Edits to a minibinder against a DUF4252 domain-containing protein

The target was a DUF4252 domain-containing protein from Bacteroidota.

Target sequence: MNIKKNLLTAILLTICSLGFAQDYKQNIAGEFTEYLNSIVNMEFEKSMGYITPEFFEIVPKAQMIQLMEQTFNNPAMEFEIKNPKILAIDVVQNIEDKYYSLLTYSNQMDIKMKSEEETEDEKKMRLNLLKVSFEQTFGIDNVKYNEETEFFEIQSQKEVYAISINGETDWKFLVIEKNQKVILEKILPKELSEKI

Starting binder sequence: DDDFGKLLLRVLRRMAKSMPPPLKEIFRRLLDDDDDDDDDDDDDEELVKFFVMYVKLTVSAIVGGFYIDDDDDRRTAKDIFRRLR

The two are predicted to dock like this:
């Protein structure tokens, strides 16, 4: 006779856990979207507030802002970010009193790198050099060159750790770059850095 | 084929004009070191490695990632150099 009451209690606890997990993933998605928007809007000091603070012990914040300003204000480049999507947000892990969730996002990056005073052979070499460099960075199937617009059209997919002290709000982000394990070991717990 | 290295250097010199000043100066020094035709493809590979680093820094700034120089970039540069020939 008491079995039905115990089963209902177990189901309710499971539902509460699922509701909690859903709420934090919505916060991660919203805060990551605001991070990306701050970059696109060239609000670089605001965007630094979304990066995990431990990263700035390795790369000074002022150097990052300077790099972003020089890139976004470079007259030799035209670029546009299209179709940003969050593809996945993993179940959060509690490690050493911090909370970590791996998110995956994608976008299309269109980029044109200009050059002046070049011959046809120099242009061909430049475009081949750029194409191969982008292919090595993003994958050969993810890079196209549009001869009409002179843009490279690049599909990008990145993994990012969302990091919080409470597992619900105030998420800070650390983008995972391939072959940056030495830096990531200084910021991420060993359990996570080993997976990279 | 005698002109491949000269073409590559001209292209890289022209692209370096748009680099941020600290990177432009490093690249200029690498270019000065590569003027020895006898010194083989390793010097050209260092130039391509630096260019790949510049490309990665550029795309990282655009999408909010980070890049720091790594030995894998040297292997990438060797692959790119072979594909350009």
């Amino acid at each position: 006779m008491n079995i039905k009451k115990n089963l209902l209690t177990a189901i309710l606890l499971t539902i509460c856990s699922l509701g909690f997990a859903q709420d934090y993933k919505q916060n991660i998605a919203g805060e990551f979207t605001e991070y990306l928007n701050s970059i696109v809007n060239m609000e670089f000091e605001k965007s630094m507030g979304y990066i995990t603070p431990e990263f700035f012990e390795i790369v000074p914040k002022a150097q990052m802002i300077q790099l972003m300003e020089q890139t976004f204000n470079n007259p030799a480049m035209e670029f546009e970010i299209k179709n940003p999507k969050i593809l996945a947000i993993d179940v959060v892990q509690n490690i050493e009193d911090k909370y970590y969730s791996l998110l995956t996002y994608s976008n299309q990056m269109d980029i044109k790198m200009k050059s002046e005073e070049e011959t046809e052979d120099e242009k061909k070499m430049r475009l081949n050099l750029l194409k191969v460099s982008f292919e090595q960075t993003f994958g050969i199937d993810n890079v196209k060159y549009n001869e009409e617009t002179e843009f490279f059209e690049i599909q990008s997919q990145k993994e990012v750790y969302a990091i919080s002290i409470n597992g619900e709000t105030d998420w800070k982000f650390l983008v995972i770059e391939k072959n940056q394990k030495v830096i990531l070991e200084k910021i991420l717990p060993k359990e996570l850095s080993e997976k990279i | 084929d005698d002109d491949f290295g000269k073409l590559l250097l001209r292209v890289l010199r022209r692209m370096a004009k748009s680099m941020p000043p600290p990177l432009k100066e490093i690249f200029r020094r690498l270019l000065d070191d590569d003027d020895d035709d006898d010194d083989d493809d390793d010097d050209d590979e260092e130039l391509v490695k630096f260019f790949v680093m510049y490309v990665k820094l550029t795309v990282s700034a655009i999408v909010g990632g980070f890049y720091i120089d790594d030995d894998d970039d040297r292997r990438t540069a060797k692959d790119i150099f072979r594909r350009l020939r």

All structures and binding outcomes described here were predicted by computation, and none came from an assay.

The first mutant carried R14->K. Binder R14 lay against target E117 and E118, hydrogen-bonded to the E116 and E117 backbone, and formed a salt bridge with E122. The edit made for a better predicted binder than the starting design, and this mutant became the reference, the base for further edits. K14 kept the salt bridge and the E117 bond and leaned on E116. Lysine still suited this acidic patch, but the contacts did not explain its advantage.

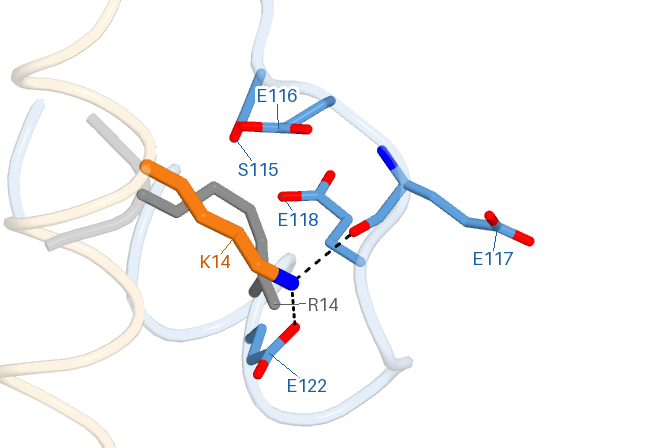
R14->K near target E116, E117 and E122, with the old side chain gray, the new one orange and target residues blue. These views use one predicted model apiece and draw its polar contacts as dashes; the text follows the consensus of the predictions, so the two can differ.

The second mutant combined V52->Y and I68->F. Binder V52 grazed target S133, and I68 rested on target V59 and I183. When the pair was modeled, the complex was stabilized, and the mutant became the reference. Y52 reached target S133 and Q136, while F68 made no consistent contact in this model. The larger tyrosine may have filled a gap, although neither edit was tried alone.

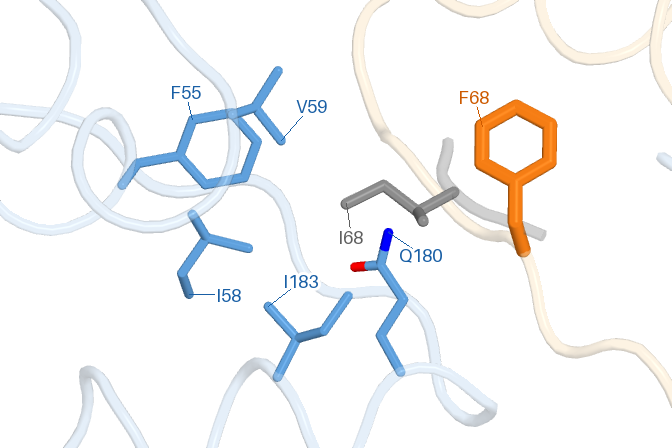
I68->F near target F55, V59 and I183.

Next came V55->T, I80->L, R83->N and L84->S. Binder V55 touched target S133 and F134, I80 touched V132 and Q136, R83 touched V132 and paired with E135, and L84 touched N128 and L129. Predicted affinity decreased sharply, and the edits were discarded. The binder could not be placed reliably. Losing nonpolar surface and a salt bridge along one target helix was a plausible cause.

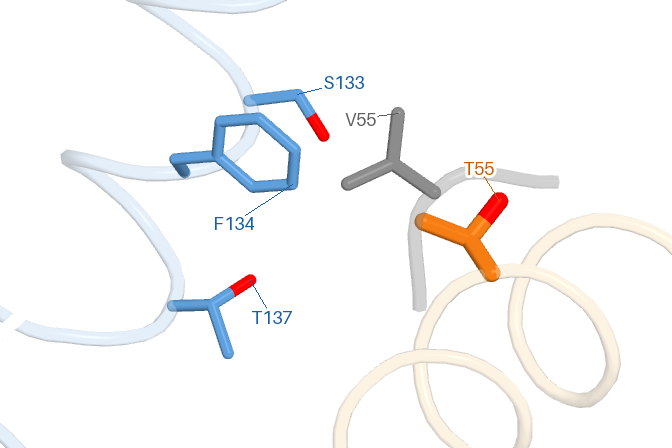
V55->T near target S133, F134 and T137.

The fourth mutant carried L7->Y, Y54->R, L57->I and I62->L. Binder L7 met target D121, E122 and M125, Y54 met M77 and M113, L57 met L67, and I62 sat among T71, F79, I81 and M109. The mutant was predicted to perform far worse than the reference and was dropped. No dependable binding geometry emerged. A charge beside the methionines, or reshaped side chains at close nonpolar contacts, may have been responsible.

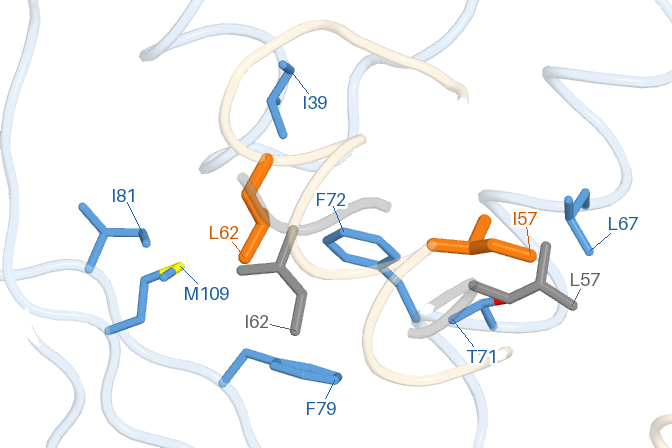
I62->L and L57->I near target L67, F79, I81 and M109.

The fifth mutant carried S18->Q, L23->H, V63->D and D70->T. The backbone of binder S18 hydrogen-bonded to target N74, V63 lay loosely near target residues including M109 and K158, and L23 and D70 had no lasting contacts. The model expected binding to rise, and this mutant became the reference. D63 formed a salt bridge with target K158, Q18 touched A76 and bonded to the K114 backbone, and T70 met N179, while H23 remained free. The new polar pairings probably helped, but their shares could not be separated.

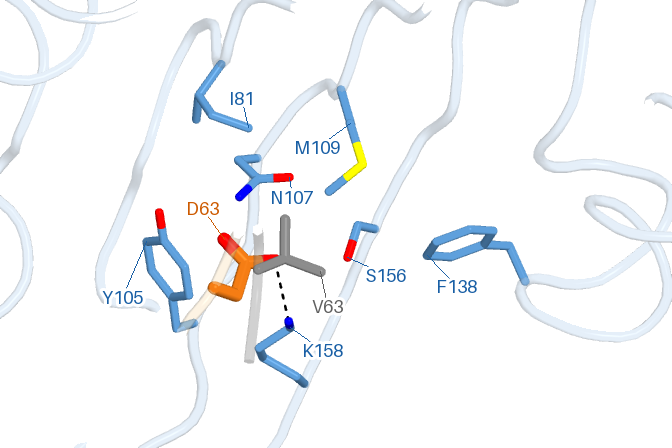
V63->D near target N107, M109 and K158.

The sixth mutant combined D2->E, K14->R, M15->E and F81->R. Binder D2 lay near the like-charged target D121, K14 engaged E117 and E122, M15 rested on R126 and L130, and F81 had no regular partner. Predicted binding was impaired, so the reference stood. E15 gained a salt bridge with target R126 but lost L130, R14 kept the lysine's partners and added E118, and E2 and R81 made no stable contact. Restoring arginine undid an earlier gain, and the lost nonpolar contact may have added to the cost.

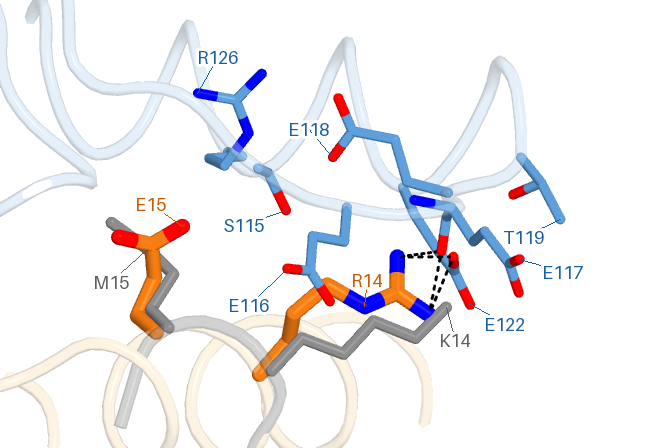
K14->R and M15->E near target E117, E122 and R126.

The seventh mutant paired F51->E with F66->L. Binder F51 covered target L129 and L130, and F66 contacted target F55, V59, M64 and L67. The edits made for a worse predicted binder and were not kept. E51 hydrogen-bonded to target S133 but lost L130, and L66 retained only F55. Both nonpolar patches were probably less well covered.

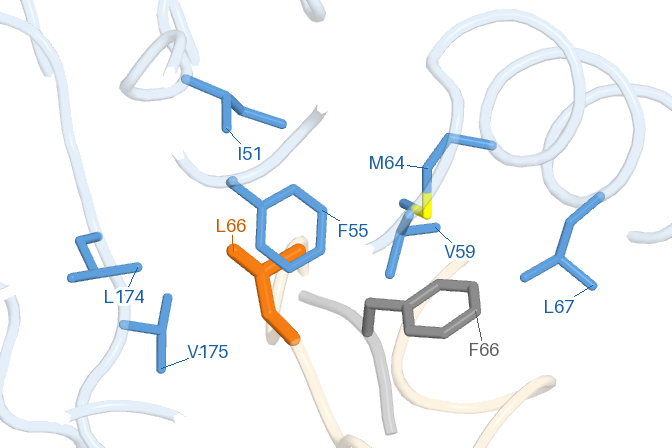
F66->L near target F55, V59, M64 and L67.

Q18->N and Y54->L followed. Binder Q18 touched target A76 and bonded to the K114 backbone, while Y54 now hydrogen-bonded to target N74. When these edits were modeled, the complex was destabilized, and both were rejected. N18 kept only A76, and L54 lost steady contact. The shorter amide and the missing hydroxyl each removed a hydrogen bond, which may explain the decline.

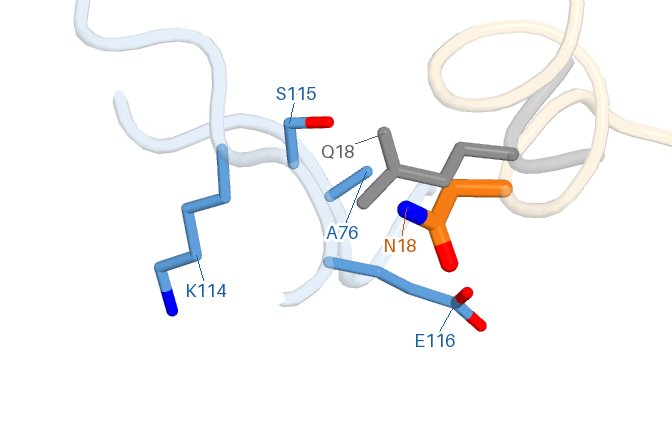
Q18->N near target A76 and K114.

The ninth mutant carried P22->A and I80->V. Binder P22 brushed target Q70, and I80 lay against target V132 and Q136. Predicted affinity decreased, and the reference was retained. A22 contacted target Q66, L67 and Q70, and V80 kept the isoleucine's partners. The added contacts brought no net benefit, perhaps because valine filled less space or proline had steadied the start of its helix.

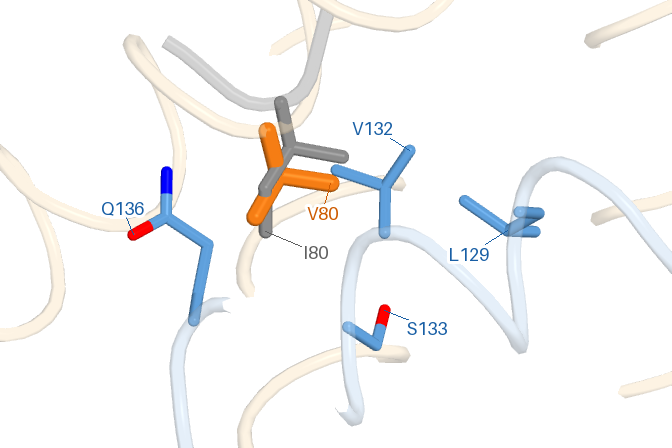
I80->V near target V132 and Q136.

The tenth mutant combined L8->Q, K14->R, F66->M and F68->L. Binder L8 touched target M125, K14 engaged E117 and E122, and F66 covered the patch around F55 and M64. In this reference, F68 contacted target F55, I58, V59, Q180 and I183. The mutant was predicted to perform far worse than the reference and was discarded. Q8 and R14 kept the old partners, but M66 shifted toward target I51 and L174, and L68 lost F55 and I58. Removing both rings probably loosened the binder's loop, on top of any cost from R14.

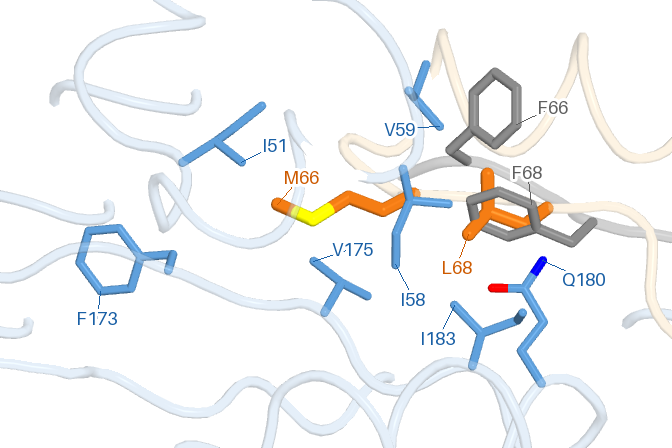
F66->M and F68->L near target I51, I58, V59 and I183.

The next pair was V48->L and V59->T. Binder V48 had no consistent contact, and binder V59 sat against target M109 and F138. The model expected binding to fall, and neither edit was adopted. L48 grazed target L129, and T59 kept both partners and added F134. Placing a hydroxyl among these nonpolar side chains was likely unfavorable.

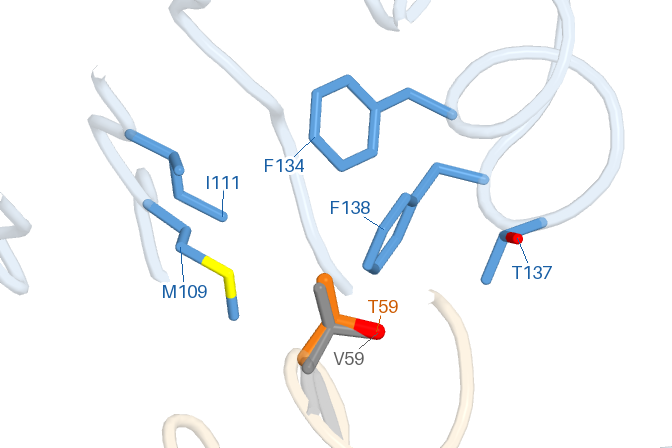
V59->T near target M109, F134 and F138.

The twelfth mutant carried R10->E and G65->P. Binder R10 formed a salt bridge with target E122, and G65 skimmed target M64, V175 and E177. Predicted binding was impaired, and the mutant was set aside. P65 settled against target V175, while E10 faced the like charge of E122. Repulsion was a likely cause, and proline may also have strained the loop.

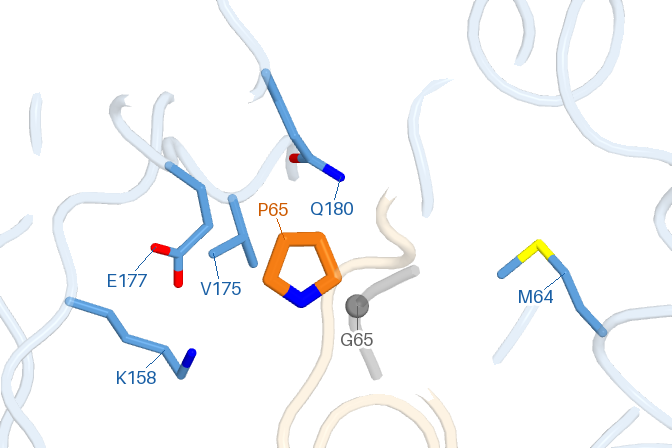
G65->P near target M64, V175 and E177.

F68->I was then tried alone. The binder's ring spanned target F55, I58, V59, Q180 and I183. The edit made for a worse predicted binder, so F68 stayed. I68 preserved a backbone hydrogen bond to target Q180 but lost packing against I58 and Q180, suggesting that the broader ring filled this site better.

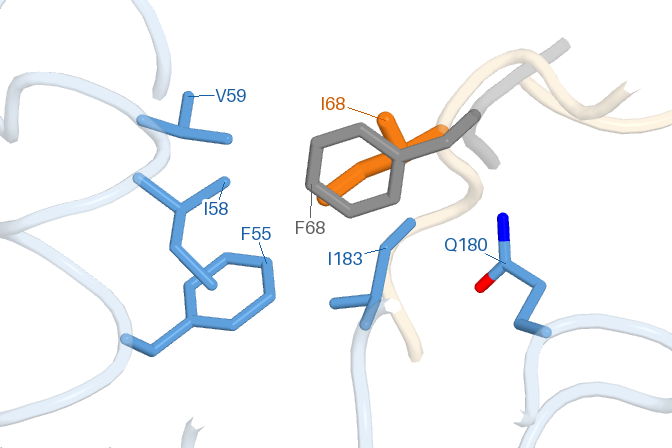
F68->I near target F55, I58, V59, Q180 and I183.

The fourteenth mutant combined F51->Y, S60->G, D63->S and I80->F. Binder F51 covered target L129 and L130, S60 hydrogen-bonded to E177, D63 paired with K158, and I80 met V132 and Q136. When the edits were modeled, the complex was strongly destabilized, and none was kept. Y51 only skimmed its site, G60 and F80 lost steady contact, and S63 held target K158 by a hydrogen bond in place of the salt bridge. These losses probably added up.

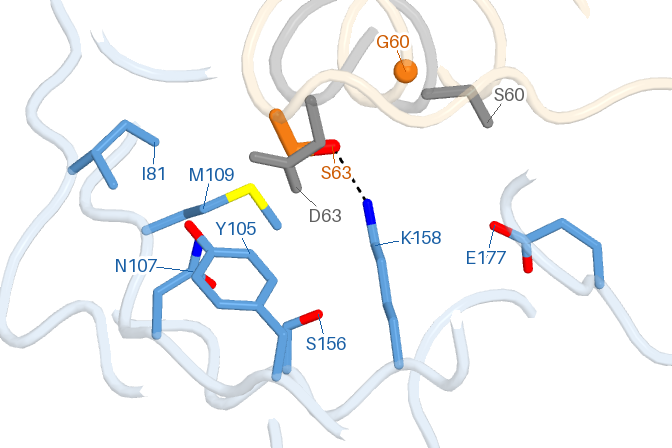
D63->S and S60->G near target K158 and E177.

V11->N, Q18->W, P21->T and F51->V came next. Binder V11 touched target E122, M125 and R126, Q18 engaged A76 and K114, P21 brushed Q70, and F51 covered L129 and L130. Predicted affinity decreased greatly, and the reference stood. N11, W18 and T21 hydrogen-bonded to target E122, N74 and Q70, respectively, but contacts with M125, K114 and L130 were lost at the edited positions. The new bonds apparently could not offset these losses.

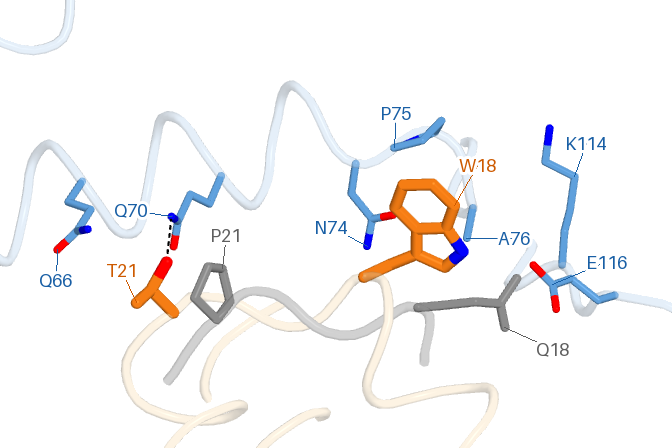
Q18->W and P21->T near target Q70, N74, P75 and A76.

The sixteenth mutant carried only I80->V, at the binder position facing target V132 and Q136. It was predicted to perform worse than the reference and was dropped. V80 touched the same residues, so the contacts did not explain the result, although one carbon fewer may have left a looser fit.

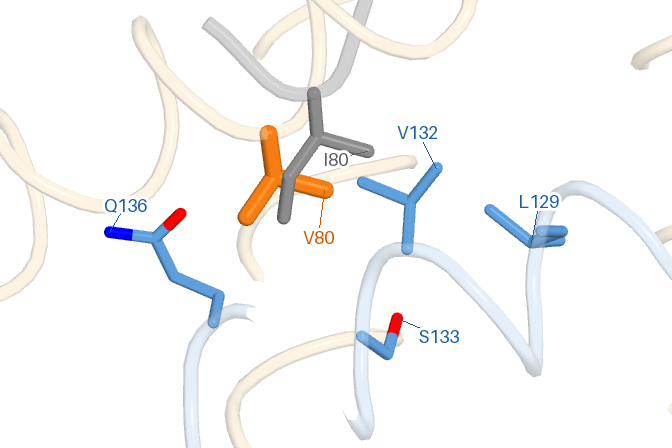
I80->V near target L129, V132, S133 and Q136.

The seventeenth mutant carried P22->L, F66->W, F68->V and D79->G. Binder P22 and D79 lightly touched target Q70 and Q136, respectively, while F66 and F68 shared the patch around target F55 and V59. The model expected binding to fall, and the edits were rejected. W66 spread toward target L174, V175, E177 and L184, V68 kept only Q180 and I183, L22 still grazed Q70, and G79 made no lasting contact. Tryptophan's wide reach may not have compensated for uncovering target I58, V59 and M64.

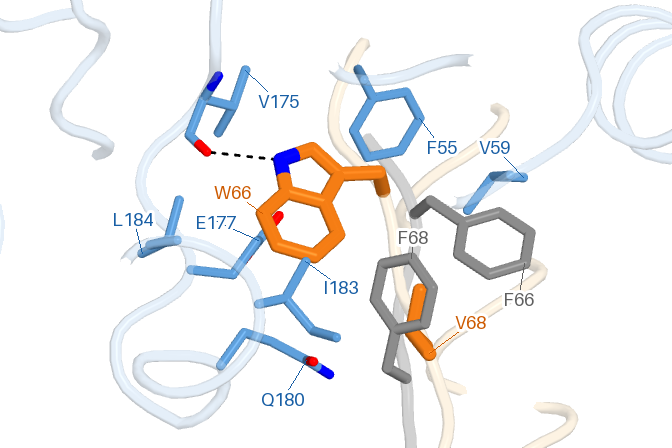
F66->W and F68->V near target F55, V59, V175 and I183.

The eighteenth mutant combined L7->Y, V11->M, F51->W and Y52->H. Binder L7 and V11 both lay against target E122 and M125, F51 covered L129 and L130, and Y52 met S133 and Q136. Predicted binding was severely impaired, and the mutant was discarded. Y7 lost target E122, M11 moved toward L129, and H52 made only glancing contacts, although W51 kept both leucines and hydrogen-bonded to S133. The bulkier side chains may have disturbed the fit against this target helix.

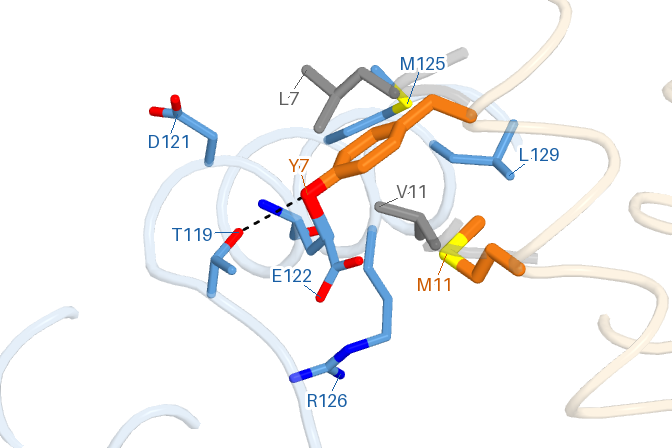
L7->Y and V11->M near target D121, E122, M125 and R126.

The best design overall was the fifth mutant, which carried R14->K, S18->Q, L23->H, V52->Y, V63->D, I68->F and D70->T relative to the start. It was predicted to bind far better than the starting design, with a confidently modeled interface.

Final binder sequence: DDDFGKLLLRVLRKMAKQMPPPHKEIFRRLLDDDDDDDDDDDDDEELVKFFYMYVKLTVSAIDGGFYFDTDDDRRTAKDIFRRLR

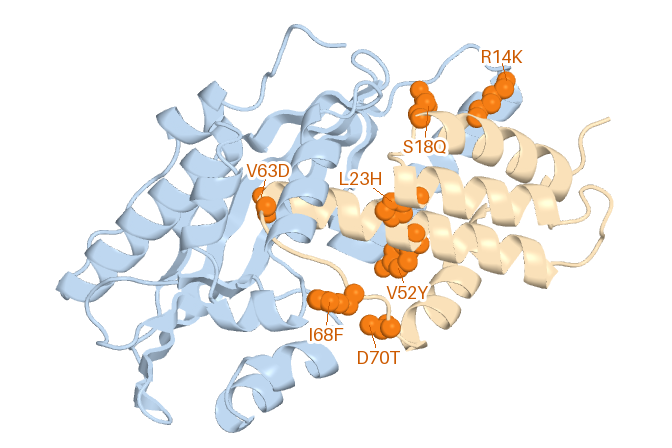
The final complex, with the target pale blue, the binder pale orange and side chains that differ from the start as orange spheres.

The predictions favored closely fitted nonpolar side chains across most of the interface. Along the target helix from D121 to F138, these were binder L7, V11, M15, F51, V55, I80 and L84, joined by Y52. Binder V59 and I62 covered the patch around target M109, and phenylalanines at 66 and 68 covered the one around target F55 and V59. Among polar contacts, the favored design set binder R10 and K14 against target E122, D63 against K158 and R83 against E135, with hydrogen bonds from Q18, Y54 and S60.

Single edits supported lysine over arginine at binder position 14, phenylalanine over isoleucine at 68, and isoleucine over valine at 80. The other preferences were inferred from combined edits and were less certain. On that evidence, the predictions argued against putting polar groups into the nonpolar patches, replacing the rings at binder positions 51, 66 and 68, crowding the target helix with bulkier residues, or placing an acid opposite target E122.